A tyrosine stands out from a helix of the target, a bacterial SDR family oxidoreductase, and side chains from distant parts of a 65-residue minibinder gather around it. Nearby target loops offer prolines, methionines, serines and exposed backbone. Every statement here about binding rests on a computed assessment of the interface, and the structures too are predicted rather than measured.

Target sequence: MNELRKAQRLRGKNVVIIGGSRGLGKTIVAATHAEGARVLAVARREQSLRQLAAEIPGVRVLALDAASEGAPAQVFETLLPDILVVCAGALPYMAPLVEQRWEQFSRNWNSDVKMSLLFSQAALTTPLPAGTTIMLISSGAAIGGSPLSGGYAGAKRTQMFLADYAQKESARLQLGLQFLALTPGRIMPETELGKAAIEAYASSLGLSPADFIKNMGAKVTTEDVANAVVTLASDSRERAGKTFLVSASGIELLS

Starting binder: MSKIDKLQEEVYDLDMEELGDEMDDEELEQFKEDLSLMFAFGRENGIESPAFKDQFLEFLWNFLN

In silico complex, binder last:
């Protein structure tokens, strides 16, 4: 009853989250559900999805490999999106640049970029409502790089390019879709184990955890990023083809 | 004991029992390999270096969040 009286910015909207069972994707699932959306969470592991459905009654789940060629058709048949968020990816491969082989370097291309491409293609070829929004979740590594995970950084930068590329196709075909990329700013670990690791690092530098975090600059939570997703999905202004950063100052246009 | 060696020891001593609930066997093996590589990178570059800081925080995000 009380939740029905809350302003619900996504009421009547179908939201599909690719990579919704843990981490940032799970927080996005929770936030969009709380705003009145009908939510489908997609991930590989059935057990994680069953736990999610138990924690958030009413969220629909679908277990599949989102990087498989048939995944977009299965997803769209389950719930046709008004908002599609691609938030999944493989764990980065880490090595010094000169030691990386192509297969290792391309890991996030074969997962993160491929899945973003497949879902972008499906959005462009499926009769979706005008105004449907496709969000590709990137990373700060796309901007600042990664000393040991350059392939991951490159893949995340390619998602930014893909949002612009797919938007131009939507415009050429007069589909009225809105592709965009969203880059989280620096998110500090939110688990107890991650916090303990940060405390150990701060101590090793002779700093308090608070001073260590302050020295890192702006801090963002997963809830801040999820709220930005809701805001961008519900804003009537066109966001087409652009890349945004979620920072301590809010949502900022990068390109 | 250097600052980087002490940090590595403290991180290795963190309670890893909950990682098994959040990682499959492949992810856990990658975590161990990446942890070792990351501290080798830290010894080369120094614990105060921006490169090590950026890599350590990226590691924590990918594995512990």
């Amino acid at each position: 009853m009380n939740e029905l009286r809350k302003a619900q910015r996504l009421r009547g909207k179908n939201v599909v989250i690719i990579g919704g069972s843990r981490g940032l994707g799970k927080t996005i699932v929770a936030a969009t559900h709380a705003e009145g959306a009908r939510v489908l969470a997609v991930a590989r592991r059935e057990q994680s999805l069953r736990q999610l459905a138990a924690e958030i009654p009413g969220v629909r789940v679908l277990a599949l490999d989102a990087a498989s060629e048939g995944a977009p058709a299965q997803v769209f048949e389950t719930l046709l999106p008004d908002i599609l968020v691609v938030c999944a990816g493989a764990l980065p491969y880490m090595a010094p640049l000169v030691e990386q082989r192509w297969e290792q370097f391309s890991r996030n291309w074969n997962s993160d970029v491929k899945m973003s491409l497949l879902f972008s293609q499906a959005a462009l070829t499926t009769p979706l409502p005008a105004g449907t929004t496709i969000m590709l979740i990137s990373s700060g590594a796309a901007i600042g790089g990664s000393p040991l995970s350059g392939g991951y950084a490159g893949a995340k930068r390619t998602q930014m390019f893909l949002a612009d590329y797919a938007q131009k196709e939507s415009a050429r075909l007069q589909l009225g879709l809105q592709f965009l990329a969203l880059t989280p700013g620096r998110i500090m670990p939110e688990t107890e184990l991650g916090k303990a690791a940060i405390e150990a690092y701060a101590s090793s530098l002779g700093l308090s955890p608070a001073d260590f975090i302050k020295n890192m600059g702006a801090k963002v939570t997963t809830e801040d990023v999820a709220n930005a997703v809701v805001t961008l999905a519900s804003d009537s202004r066109e966001r087409a083809g652009k890349t945004f950063l979620v920072s301590a100052s809010g949502i900022e246009l990068l390109s | 004991m250097s600052k980087i060696d002490k940090l590595q020891e403290e991180v290795y001593d963190l309670d890893m029992e909950e990682l098994g609930d959040e990682m499959d066997d492949e992810e856990l093996e990658q975590f161990k390999e990446d942890l070792s590589l990351m501290f080798a990178f830290g010894r080369e570059n120094g614990i105060e270096s921006p490169a090590f800081k950026d890599q350590f925080l990226e590691f924590l995000w990918n594995f512990l969040n």

Each mutant is compared with its parent, the best design up to that point.

## Positions 7 and 15

Leu7Glu + Asp15Ile is predicted to weaken binding. In the binder's first helix, Leu7 rests against target Ala200 and the tyrosine, Tyr201, whereas glutamate only grazes target Ser204. Ile15 gains contact with target Ala197, but this may not repay the loss of leucine's nonpolar packing. The starting design remains the parent.

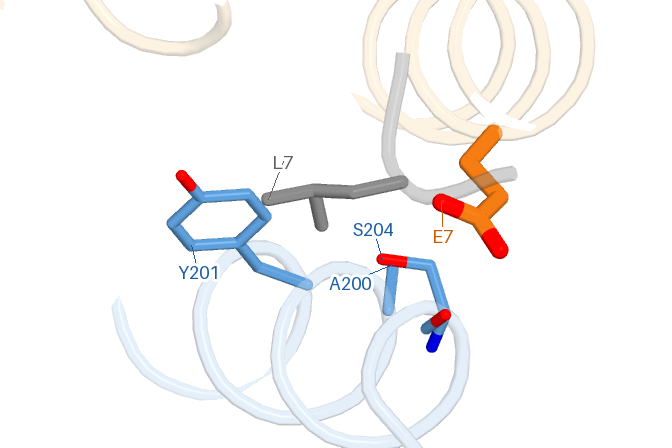
Leu7Glu beside target Ala200, Tyr201 and Ser204, with the old side chain gray, the new one orange and target residues blue. Throughout, dashed lines are the polar contacts of just the one model drawn; the text follows the consensus of the predictions, so the two can differ.

## Position 62

With Asn62Phe, the binder is predicted to bind more tightly. Asparagine in the third helix touches target Pro92; phenylalanine keeps that contact and reaches target Ser149 and Tyr152. The ring probably fills space that the small amide leaves open. This mutant becomes the parent.

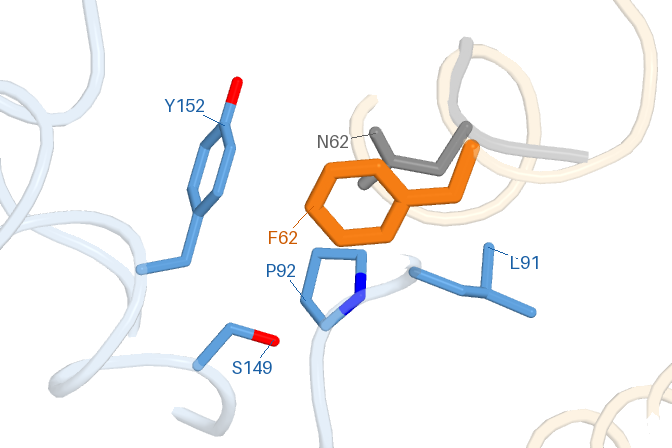
Asn62Phe among target Leu91, Pro92, Ser149 and Tyr152.

## Position 30

Gln30Leu scores about level with the parent and is not kept. From the second helix, glutamine hydrogen-bonds to target Arg107 and the Pro92 backbone. Leucine instead lies against target Leu91, Pro92, Tyr93 and Arg107, apparently an even exchange of polar bonds for packing.

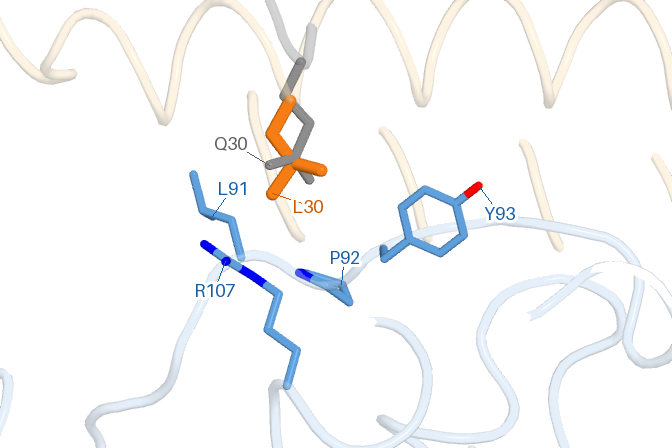
Gln30Leu with target Leu91, Pro92, Tyr93 and Arg107.

## Positions 41 and 56

Predicted binding is far weaker for Phe41Ala + Phe56Val, which is discarded. In the parent, Phe41 covers target Pro147 and Leu148, and Phe56 meets target Ala197 and Tyr201. The mutant cannot be placed reliably on the target. Shrinking both rings plausibly hollows the interface, though their separate costs are unknown.

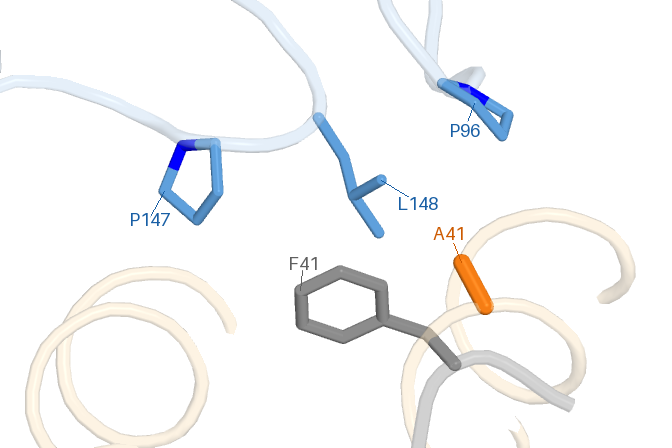
Phe41Ala near target Pro96, Pro147 and Leu148.

## Positions 48 and 55

Glu48Leu + Gln55Trp is much less likely to bind, by the model, and the parent stands. Binder Glu48 only brushes target Leu205, while Gln55 fits against target Met94 and Leu148 and hydrogen-bonds to the latter's backbone. Crowding by tryptophan is a reasonable suspicion, but there is no dependable mutant complex to confirm it.

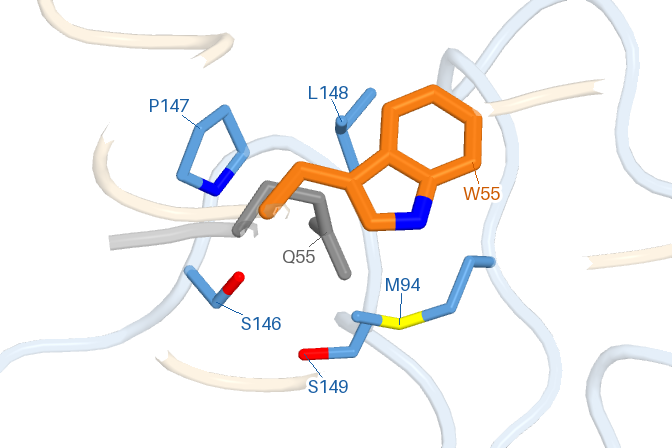
Gln55Trp with target Met94 and Ser146 through Ser149.

## Position 52

Phe52Arg scores far below the parent and is dropped. Binder Phe52 leans on target Tyr201, and with arginine there the model finds no convincing arrangement. This single replacement suggests that a flexible, charged chain is a poor substitute for the nonpolar ring.

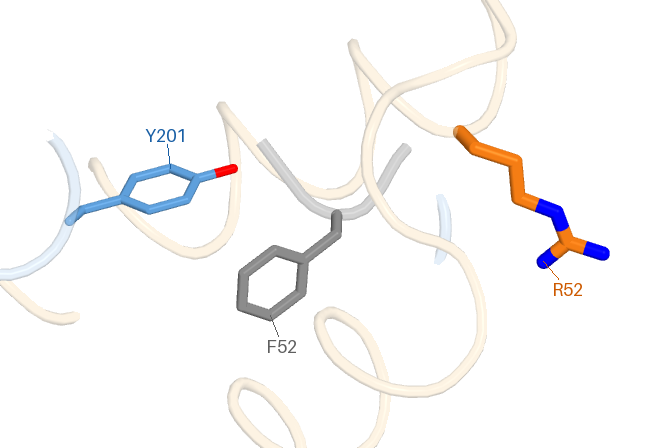
Phe52Arg, laid onto the parent's pose, beside target Tyr201.

## Positions 37 and 63

Leu37Asn + Phe63Tyr is predicted to strengthen binding, and both replacements are carried forward. Binder Leu37 touches target Met94, Pro96 and Leu148; asparagine instead hydrogen-bonds to the Met94 backbone and meets target Ala95. Either ring at binder position 63 rests on target Leu91. Pairing an amide with loop backbone may supply the gain, although neither replacement is tested alone.

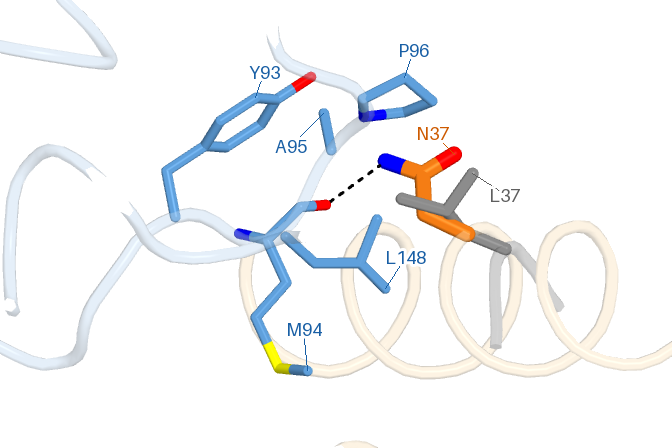
Leu37Asn alongside target Met94, Ala95, Pro96 and Leu148.

## Positions 57 and 59

Leu57Trp + Phe59Met leaves predicted binding about the same. Tryptophan keeps leucine's contacts with target Arg186 and Met216, spreads to others including Pro189, Ile198 and Phe212, and hydrogen-bonds to the target's Ile187 backbone. Binder position 59 stays on target Met94. The contacts do not explain why the wider footprint brings no gain, and the pair is not adopted.

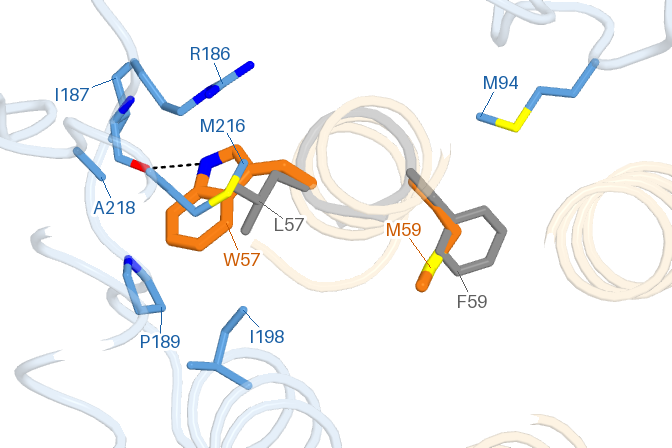
Leu57Trp + Phe59Met amid target Met94, Arg186, Ile187, Pro189 and Met216.

## Positions 34 and 64

Asp34Asn + Leu64Ile scores much like the parent, which is retained. Binder Asn34 keeps aspartate's hydrogen bond to the target's Met94 backbone and adds one to that of Pro92. Binder Ile64 preserves the backbone bond to target Thr191 and contact with Leu193, but loses target Gly194.

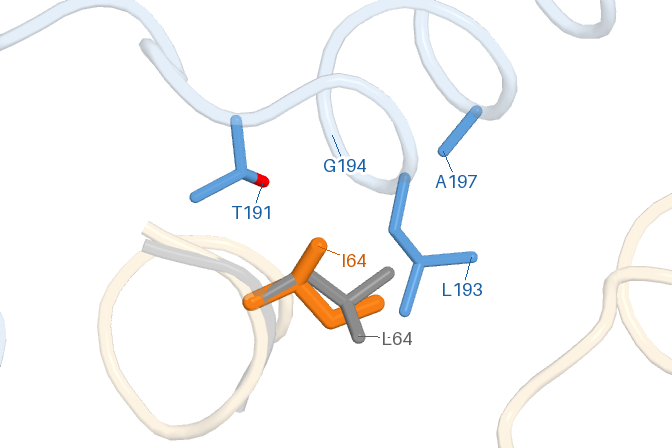
Leu64Ile near target Thr191, Leu193, Gly194 and Ala197.

## Position 64

Leu64Ile alone also makes little difference to predicted binding and is set aside. Again the contacts with target Thr191 and Leu193 persist while that with Gly194 goes. By comparison, binder Asp34Asn in the preceding mutant seems roughly neutral too, despite its extra hydrogen bond.

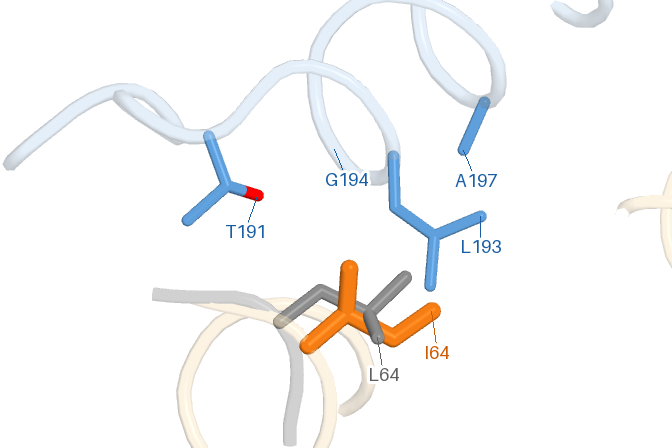
Leu64Ile with target Thr191, Leu193, Gly194 and Ala197.

## Positions 56 and 64

Phe56Asp + Leu64Lys is predicted to bind far more weakly and is not retained. In the parent, Phe56 lies on target Ala197 and Tyr201, and Leu64 on target Leu193 and Gly194. No trustworthy complex emerges for the mutant. Burying a carboxylate in place of the ring would probably be costly, but this pair alone cannot apportion the loss.

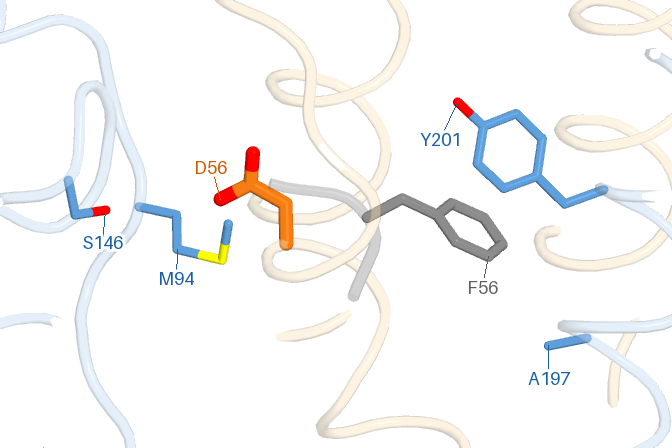
Phe56Asp, superimposed on the parent's pose, with target Met94, Ser146, Ala197 and Tyr201.

## Positions 16 and 60

Met16Arg + Leu60Arg is predicted to weaken binding greatly, so the parent stays. Binder Met16 touches target Leu193, whereas Arg16 finds no lasting partner. Binder Leu60 nestles among target Pro189, Ala197 and Ile198, and arginine loses the last of these. Both replacements bring charge to nonpolar contacts, a likely source of the penalty.

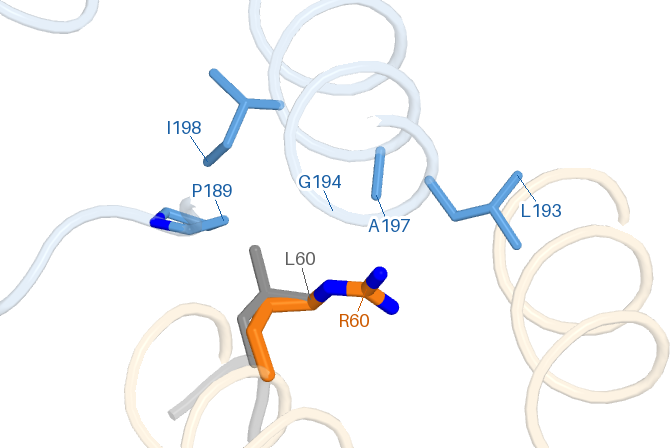
Leu60Arg among target Pro189, Ala197 and Ile198.

## Positions 62 and 63

Phe62Gln + Tyr63Arg scores below the parent and is discarded. Glutamine hydrogen-bonds to target Tyr152 but gives up the ring's packing against it, Met94 and Ser149. Arginine keeps target Leu91, reaches Met94 and bonds to the Pro92 backbone. The new hydrogen bonds seem worth less than the aromatic packing they replace.

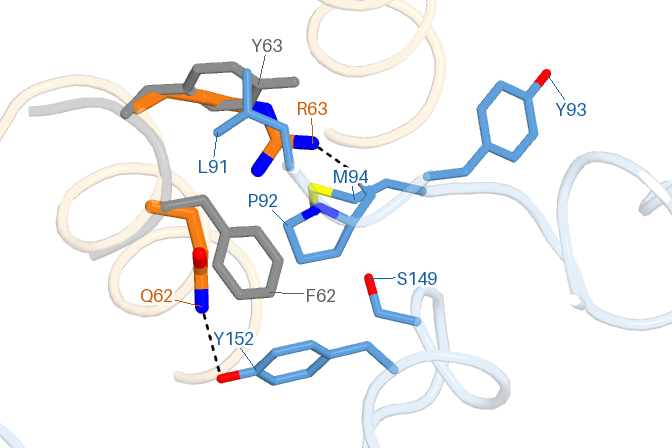
Phe62Gln + Tyr63Arg beside target Leu91, Pro92, Met94, Ser149 and Tyr152.

## Positions 52 and 53

For Phe52Tyr + Lys53Phe, predicted binding is much weaker, and neither is kept. Both original binder residues touch target Tyr201, and Lys53 also reaches target Phe212. The mutant's placement is uncertain, so an ill-fitting hydroxyl and crowding by the added ring both remain conjectures.

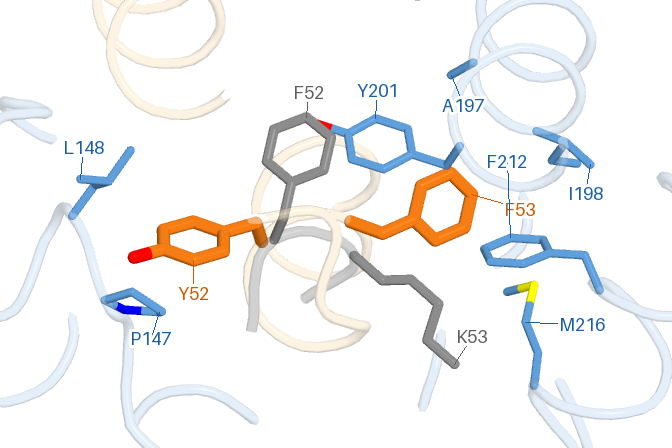
Phe52Tyr + Lys53Phe with target Tyr201, Phe212 and Met216.

## Positions 7 and 27

Leu7Gln + Glu27Thr is less likely to bind, by the model, leaving the parent in place. Glutamine keeps target Tyr201 and hydrogen-bonds to Ser204 but loses Ala200. Threonine forfeits glutamate's salt bridges to target Arg44 and Arg45 and scarcely reaches Leu91. Either loss could contribute.

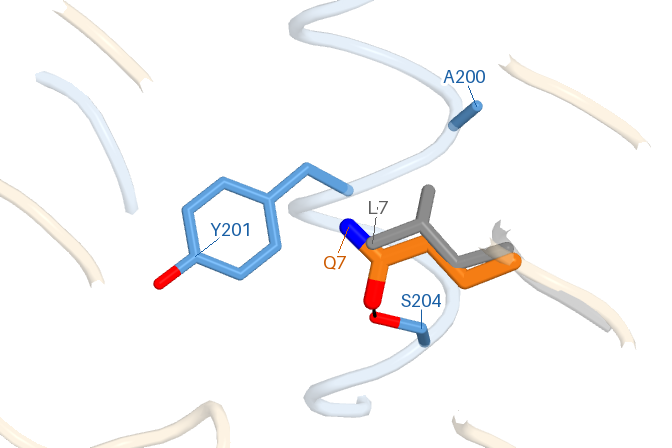
Leu7Gln against target Ala200, Tyr201 and Ser204.

## Positions 52 and 58

Phe52Trp + Glu58Asn is predicted to bind more weakly and is dropped. Tryptophan still meets target Tyr201, but the shorter asparagine loses glutamate's hydrogen bonds to target Ser146 and Ser149. Lost reach is a plausible cause, though the larger ring may share the cost.

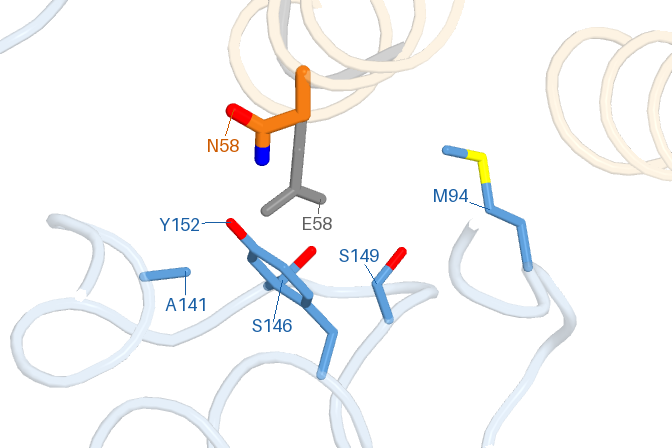
Glu58Asn near target Ser146, Ser149 and Tyr152.

## Positions 15 and 64

Asp15Phe + Leu64Lys is predicted to bind far more tightly and becomes the parent. Where aspartate hardly reaches target Leu193, phenylalanine settles against it, joined by binder Glu18 and Leu19. Lysine gives up leucine's contacts with target Thr191, Leu193 and Gly194 and lies along target Arg22. The first helix may be taking over the covering of Leu193, but the credit cannot be divided. Since Leu64Lys is tolerated here, Phe56Asp looks the likelier cause of the earlier loss.

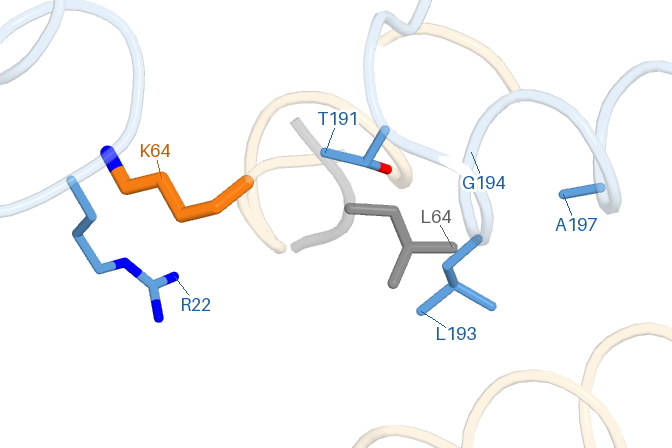
Leu64Lys with target Arg22, Thr191, Leu193 and Gly194.

## What the target favors

This last mutant is the best of the series and scores far above the start in predicted binding. It carries Asp15Phe + Leu37Asn + Asn62Phe + Phe63Tyr + Leu64Lys.

Final binder: MSKIDKLQEEVYDLFMEELGDEMDDEELEQFKEDLSNMFAFGRENGIESPAFKDQFLEFLWFYKN

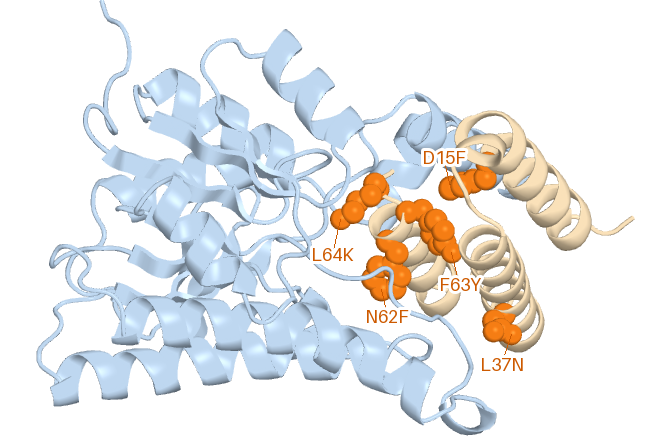
The final complex, with the target pale blue, the binder pale orange and side chains that differ from the start as orange spheres.

The predictions favor a nonpolar interface built mainly on the binder's third helix. The clearest evidence is for Phe52 against target Tyr201 and Phe62 against target Pro92 and Tyr152. Paired replacements also point to rings at binder positions 41 and 56, leucines at 7 and 60, and a ring at 15 over target Leu193.

Polar side chains appear suited to the target's loops: binder Asn37 and Gln55 at the backbone of target Met94 and Leu148, and binder Glu58 at target Ser146 and Ser149. Binder positions 30, 34, 57, 59 and 64 accept some variation. The predictions disfavor designs that shrink the central rings, put charge on nonpolar patches or add bulk at binder positions 52, 53 and 55, and they do not reliably reward extra contacts or hydrogen bonds.